# A nanobody against a surface-adhesin E family protein

The target was a surface-adhesin E family protein from Novosphingobium sp.

Target sequence: MRIIKILAAAAVLQLCLAQPALADEPNWVRVTNSDNGESEHWIDSTSLKRKGDLVSYRERAEINDSDTDWASVIAFSQINCKTSMVHPVQLNITYTNGKSETVDNPDPEDWNAIEPDSVGSDIRDYVCKS

Starting nanobody, numbered sequentially rather than by an antibody scheme: EVQLVESGGGQVETGGSLRLSCQASGSVGFIQKWAWFRQRPGKEREFVATIKSYTGSTTYGSSVKGRFTISRDNAKSTVYLQMNSLKPEDTAVYYCYAKFIYFDSWGQGTQVTVSS

Predicted complex (target, then binder):
Amino acid sequence: MRIIKILAAAAVLQLCLAQPALADEPNWVRVTNSDNGESEHWIDSTSLKRKGDLVSYRERAEINDSDTDWASVIAFSQINCKTSMVHPVQLNITYTNGKSETVDNPDPEDWNAIEPDSVGSDIRDYVCKS
Amino acid sequence: EVQLVESGGGQVETGGSLRLSCQASGSVGFIQKWAWFRQRPGKEREFVATIKSYTGSTTYGSSVKGRFTISRDNAKSTVYLQMNSLKPEDTAVYYCYAKFIYFDSWGQGTQVTVSS
Repeated sequence: MRIIKILAAAAVLQLCLAQPALADEPNWVRVTNSDNGESEHWIDSTSLKRKGDLVSYRERAEINDSDTDWASVIAFSQINCKTSMVHPVQLNITYTNGKSETVDNPDPEDWNAIEPDSVGSDIRDYVCKS
Repeated sequence: EVQLVESGGGQVETGGSLRLSCQASGSVGFIQKWAWFRQRPGKEREFVATIKSYTGSTTYGSSVKGRFTISRDNAKSTVYLQMNSLKPEDTAVYYCYAKFIYFDSWGQGTQVTVSS
């Protein structure tokens, strides 16, 4: 899925005002940084959906790492709060040259352990807190 | 869980060639960059080569530049190391590395032995 560029603000705003409001805007809450400061991590608090031990959520990562082509990511993921495992579902990646692409995870069994004292564990602690 | 599975190691004579492969299970397209490292007997683990997943931009350690080629196949979640003109000093355990958004992953290593 590509990031859809917002049309000129006036045109987009006028369409919103002329029609019923669209779905809720994201509410980005800053949750953590990587230890080396190479990334900042935000969660869209309006995106949290809970089903038993599973929480689905949208994350934004801003990346300041010259060893990668990635500048930012919007990730849709699931965490199993009981097992401390994360399943990345979809990434929308923005590269340092400004281009974007969307990458889907075709494997529903791709669960990864969340390391202690990591960005992942901070995300888990935030989204698993009820 | 993501696993990196290396293959292609083995024994070869001086001047020979080997091709290492490393495939990631799951998380296809979520890899920011790949690298190969090696640990020679009695030495610290050292950088061999890296490739950025999107652009394919590469960097090599000075001792292997011109002889080794790193490449990747994003559709297969696989990185390769083509090793040509091998020397006894290239004898090492070679480790695959992949950087993901939430974590880094390392392979278990594959032995390369270059006989004189």

All structures and binding effects described here were inferred by computation, not observed in experiments.

## The CDR1 loop

Step 1 made the replacement Phe30→Gly in the nanobody, removing a ring that lay against the target's Pro88, Leu91, Val103 and Asn105. Predicted affinity was essentially unchanged, and the starting sequence remained the working design. Glycine only grazed the target's Trp70 and Leu91, but the binder's Ile101 picked up contacts with those same residues, which may have offset the missing ring. The binder's Tyr102 lost its hydrogen bond to the target's Ser77.

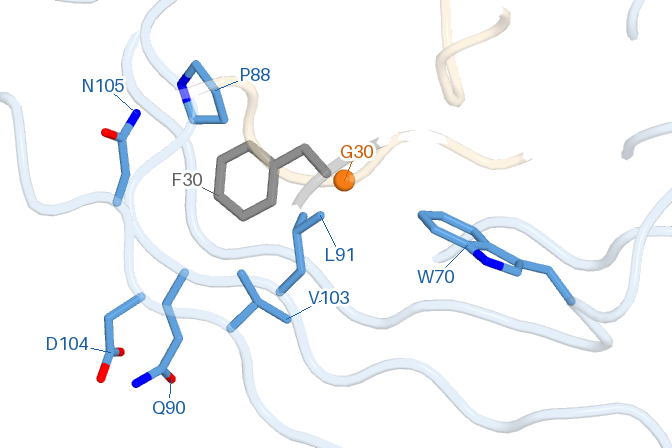
Phe30→Gly near the target's Trp70, Pro88, Leu91, Val103 and Asn105, with the old side chain in gray, the new one in orange and target residues in blue. The close-ups each come from a single predicted structure, whose polar contacts are dashed; a bond that most other predictions lack is treated as absent in the text.

Step 2 tried Gly29→Asp, where the binder's glycine had only brushed the target's Val103. Predicted affinity rose, and Asp29 entered the working design. The new side chain rested against Val103. Elsewhere, the binder's Gln32 gained a backbone hydrogen bond to the target's Thr68, and its Tyr102 settled against the target's Ser77 and Val86. Aspartate found no charged partner, so the benefit probably came from added contact or from steadying the loop, since glycine leaves a backbone unusually flexible.

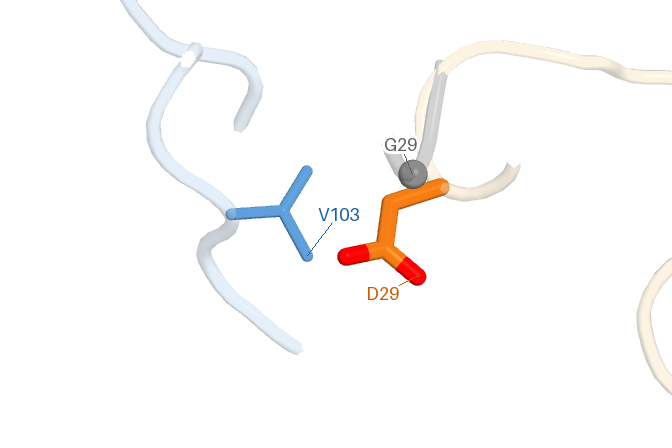
Gly29→Asp beside the target's Val103.

In step 3, Gln32→Ser shortened a binder residue that leaned on the target's Trp70 and hydrogen-bonded to Thr68 through its backbone. Predicted affinity held level, and Gln32 stayed. Serine preserved both interactions, although the binder's Tyr102 lost contact with the target's Ser77 and Val86. A small polar side chain apparently sufficed at position 32.

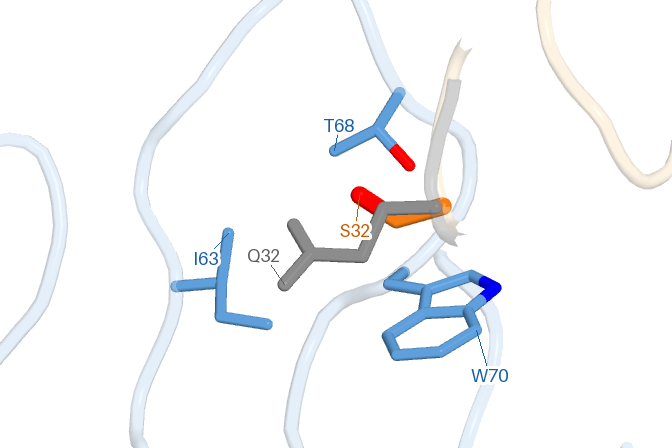
Gln32→Ser with the target's Ile63, Thr68 and Trp70.

## CDR1 and CDR2 around the target's Asp69 and Trp70

Step 4 combined Gln32→Glu and Tyr54→Glu. The binder's glutamine had engaged the target's Thr68 and Trp70, while its CDR2 tyrosine had lain against Asp69 and Tyr95. The outcome was a large predicted loss, and neither replacement was kept. The complex could no longer be modelled reliably, so no new contacts could be read. Added negative charge near the target's Asp65, Asp67, Asp69 and Glu101 was a plausible cause, but the share of each replacement was unknown.

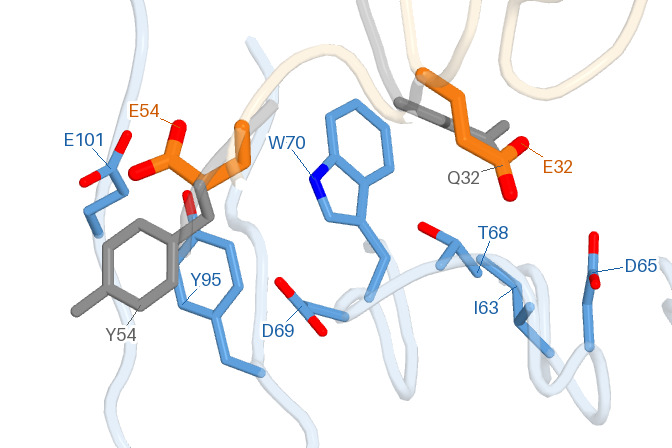
Gln32→Glu and Tyr54→Glu near the target's Asp65, Thr68, Asp69, Trp70, Tyr95 and Glu101.

Step 5 changed the same binder glutamine alone, with Gln32→Leu at the contact with the target's Thr68 and Trp70. This variant was expected to be a much weaker binder and was dropped. Again, no dependable binding arrangement emerged. Because glutamine and serine were both accommodated, a branched, nonpolar side chain may have fitted poorly at the edge of this polar target loop, despite the nearby tryptophan.

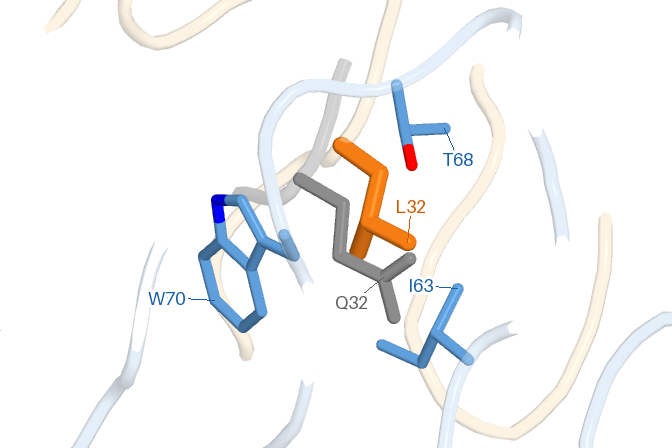
Gln32→Leu with the target's Ile63, Thr68 and Trp70.

Step 6 introduced Tyr54→Lys, exchanging the binder ring that lay against the target's Asp69 and Tyr95. It brought a predicted gain, and Lys54 joined Asp29 in the working design. Lysine kept both contacts and added a salt bridge to the target's Glu101. Its long aliphatic stem could probably stand in for the ring while its charged tip reached the carboxylate. The gain came even though the binder's Lys33 lost a salt bridge to the target's Asp67.

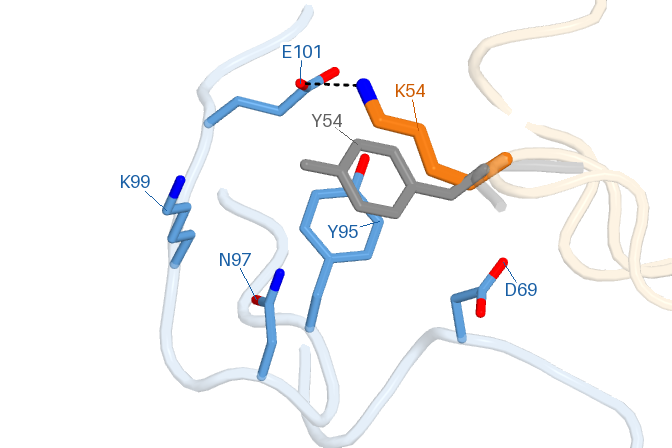
Tyr54→Lys among the target's Asp69, Tyr95 and Glu101.

## CDR3 and the other loops across the target's strands

Step 7 paired Phe100→Trp with Ile101→Leu in the binder's CDR3. Phe100 had made no lasting contact with the target, and Ile101 had touched its Ala61 and Val73. Predicted affinity rose sharply, and both replacements were carried forward. Trp100 reached the target's Asn112, while Leu101 lay against Pro88 and Leu91, the hydrophobic patch also used by the binder's Phe30.

The surroundings shifted too. The binder's Gln32 gained contact with the target's Thr68, and its Tyr102 lost a hydrogen bond to Glu59. The nanobody's N-terminus traded backbone hydrogen bonds with the target's Trp111 and Asn112 for one with Asp110, leaving Glu1 close to that like charge. Better burial of nonpolar surface may have explained the gain, but neither replacement could be credited separately.

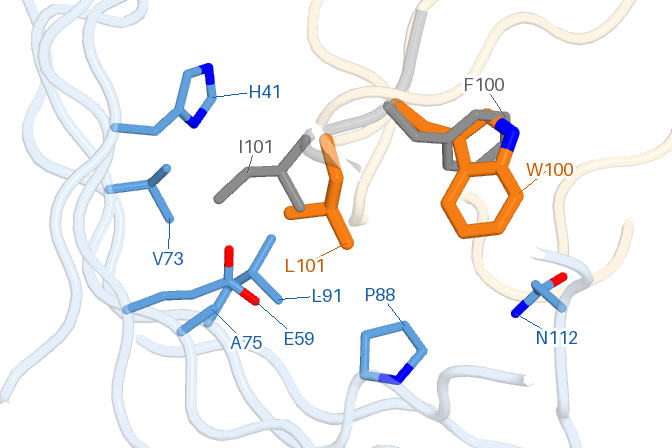
Phe100→Trp and Ile101→Leu with the target's Val73, Pro88, Leu91 and Asn112.

Step 8 tested Ile31→Phe at a CDR1 position that only skimmed the target's Trp70. Predicted affinity fell, so Ile31 was retained. The ring made no closer contact than isoleucine had. Meanwhile, the binder's Gln32 lost its close fit against the target's Thr68, and Leu101 lost contact with the target's Leu91. The extra bulk may have disturbed neighbouring binder loops while offering the target nothing.

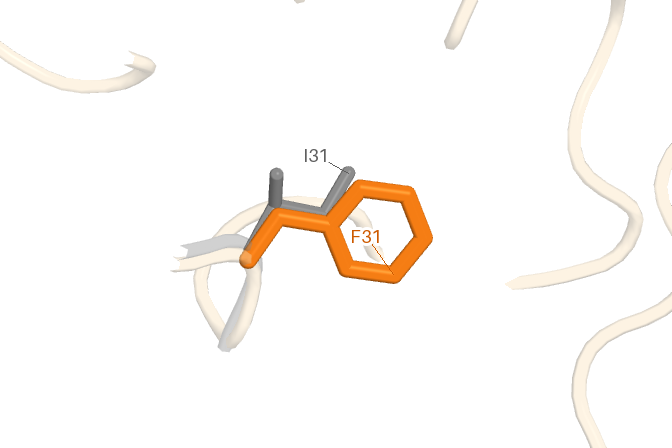
Ile31→Phe, with no target residue close enough to be drawn.

Step 9 made Lys54→Tyr together with Leu101→Asp. The binder's lysine had contacted the target's Asp69 and Tyr95 and paired with Glu101, while its leucine had covered Pro88 and Leu91. A large predicted loss followed, and the working design stood. Tyr54 kept the contacts with Asp69 and Tyr95, including a backbone hydrogen bond to Asp69, but lacked the salt bridge. The binder's Asp101 gave up the hydrophobic contacts and sat near the target's negatively charged Glu59. Both replacements probably contributed: step 6 had already favored lysine over tyrosine, though the aspartate was never tested alone.

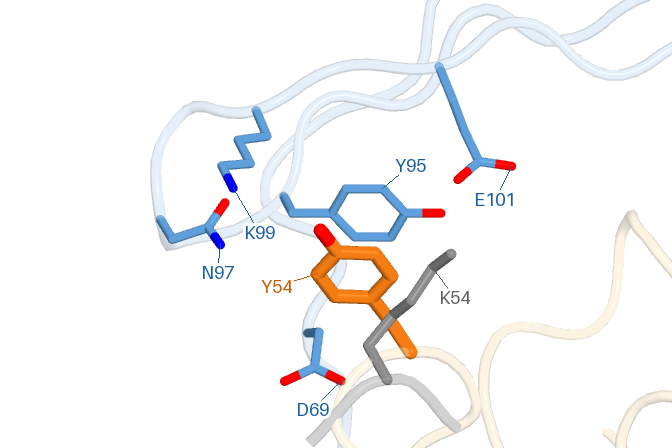
Lys54→Tyr beside the target's Asp69, Tyr95 and Glu101.

In step 10, Phe103→Trp enlarged a binder ring that rested on the target's Val86 and Asn112. There was no clear predicted gain or loss, and Phe103 stayed. Tryptophan held those contacts, reached the target's Pro88 and hydrogen-bonded to the backbone of Ala113. The position evidently had room for either ring, but the contacts did not explain why these additions brought no benefit.

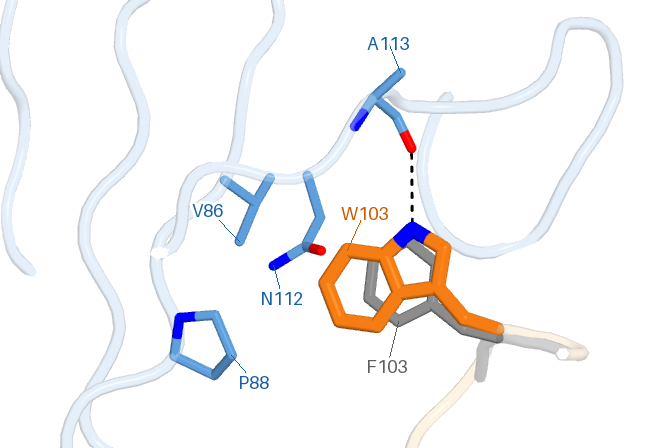
Phe103→Trp with the target's Val86, Pro88, Asn112 and Ala113.

## Charged and aromatic contacts in CDR1 and CDR3

Step 11 applied Lys33→Leu to a binder lysine that, in the working design at that point, formed salt bridges with the target's Glu38 and Asp65. Predicted affinity fell steeply, and the replacement was discarded. Leucine touched the target's Asp67 and Thr68 but could not pair with any charge. The binder's Gln32, Thr50 and Leu101 also lost contacts with the target's Thr68, Asp67 and Leu91, respectively. Lysine's positive charge had probably anchored CDR1 against this acidic region and helped seat the other loops.

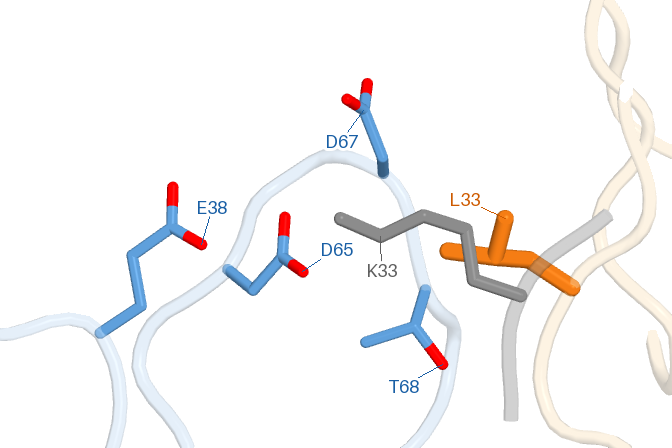
Lys33→Leu near the target's Glu38, Asp65, Asp67 and Thr68.

Step 12 examined Tyr102→Trp. The binder's tyrosine by then lay against Val119, Gly120 and Ile123 in a target helix. The variant was expected to bind about as well as the working design, which kept Tyr102. Tryptophan maintained the helix contacts, added the target's Val86 and Ile114, and hydrogen-bonded to Glu59. However, the neighbouring binder residue Leu101 lost contact with the target's Leu91, so what was gained at one position may have been given up at the next.

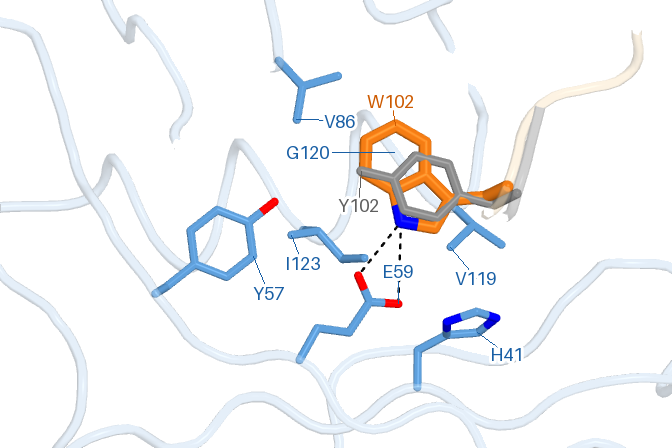
Tyr102→Trp with the target's Glu59, Val86, Val119, Gly120 and Ile123.

Step 13 repeated Phe30→Gly, now in a binder carrying Asp29, Lys54, Trp100 and Leu101. The ring had been spread across the target's Pro88, Leu91, Val103, Asp104 and Asn105. This time there was a large predicted loss, and Phe30 was kept. Glycine made only glancing contact with the target's Trp70, Leu91 and Val103. Unlike in step 1, no new contacts appeared elsewhere to compensate. The remodelled interface seemed to depend on a ring that the starting design could spare, though which intervening replacement caused this was unclear.

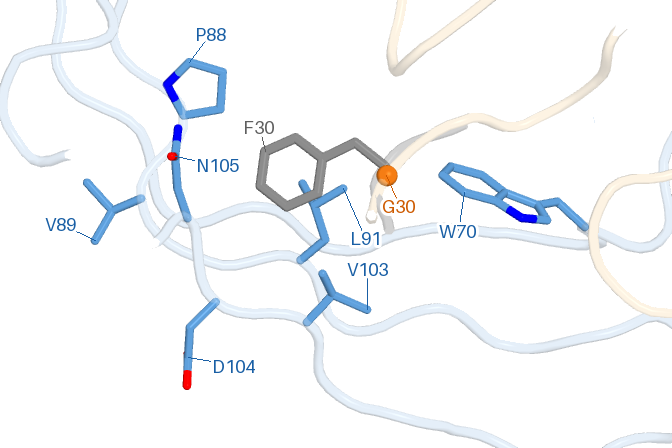
Phe30→Gly with the target's Trp70, Pro88, Leu91, Val103, Asp104 and Asn105.

Step 14 tried Phe30→Ser at the same binder position, facing the target's Pro88, Leu91 and Val103 to Asn105. It too was expected to be a far weaker binder and was not adopted. Serine hardly reached the target's Trp70, Leu91 and Val103, and the binder's Leu101 lost contact with Leu91. New hydrogen bonds from the binder's Glu1 and Ser27 to the target's Asn112 and Asp110, respectively, did not make up the difference. Since serine fared as poorly as glycine, missing hydrophobic bulk was a likelier cause than glycine's flexibility.

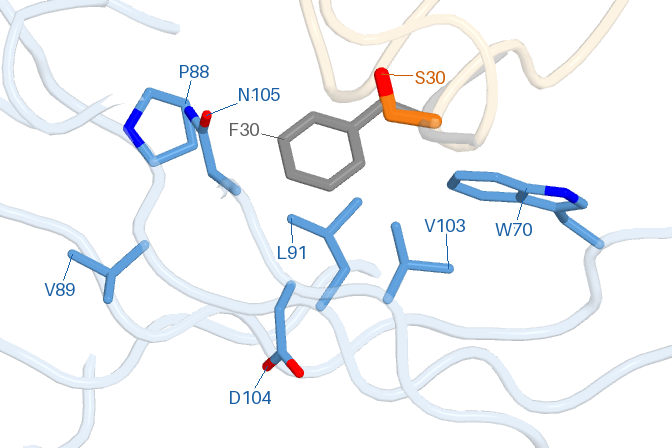
Phe30→Ser with the target's Trp70, Pro88, Leu91, Val103, Asp104 and Asn105.

## The edge of CDR2

Step 15 made Thr59→Asn, where the binder's threonine had only fleeting contact with the target's Asp67. Predicted affinity stayed about the same, and Thr59 remained. Asparagine was just as loosely engaged with Asp67, which suggested that this peripheral position accepted either small polar residue.

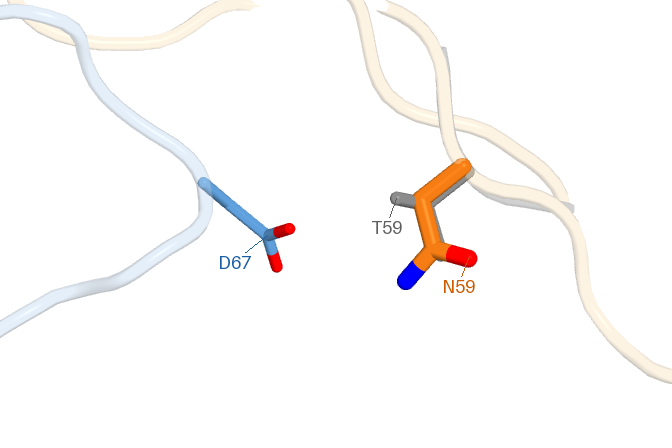
Thr59→Asn near the target's Asp67.

## The complex and its interface

The best design overall was the one reached in step 7, carrying Gly29→Asp, Tyr54→Lys, Phe100→Trp and Ile101→Leu. It was expected to be a much stronger binder than the starting nanobody, and its interface was modelled with confidence.

Final nanobody: EVQLVESGGGQVETGGSLRLSCQASGSVDFIQKWAWFRQRPGKEREFVATIKSKTGSTTYGSSVKGRFTISRDNAKSTVYLQMNSLKPEDTAVYYCYAKWLYFDSWGQGTQVTVSS

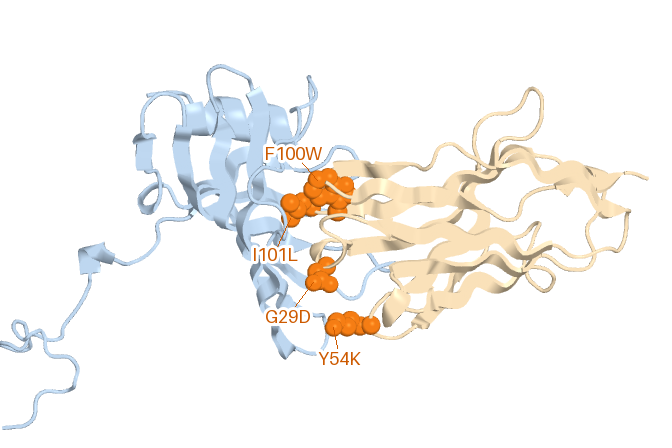
The whole final complex, with the target in pale blue, the binder in pale orange and the side chains that differ from the start as orange spheres.

The predictions favored positive charge facing the target's acidic surface, with binder Lys33 at Glu38 and Asp65, and binder Lys54 at Glu101. The binder's Thr50, Lys52 and Thr55 also lined the target loop from Ser66 to Asp69, but were never varied. Beside that loop, binder position 32 suited an uncharged polar residue, glutamine or serine, and at position 29 aspartate was preferred to glycine against the target's Val103.

On the nonpolar side, the predictions favored a large hydrophobic residue at binder position 30, with Phe30 and Leu101 together covering the target's Pro88 and Leu91. Trp100, against the target's Asn112, was supported only as a pair with Leu101. Aromatic rings at binder positions 102 and 103 fitted the target's Val119 to Ile123 helix and its Val86 and Asn112, respectively, with no predicted advantage from enlarging them.

The predictions disfavored leucine at binder positions 32 and 33, phenylalanine at 31, and small residues at 30 once the other replacements were in place. Acidic residues at binder positions 32, 54 and 101 also looked best avoided, although each was tested only alongside another replacement.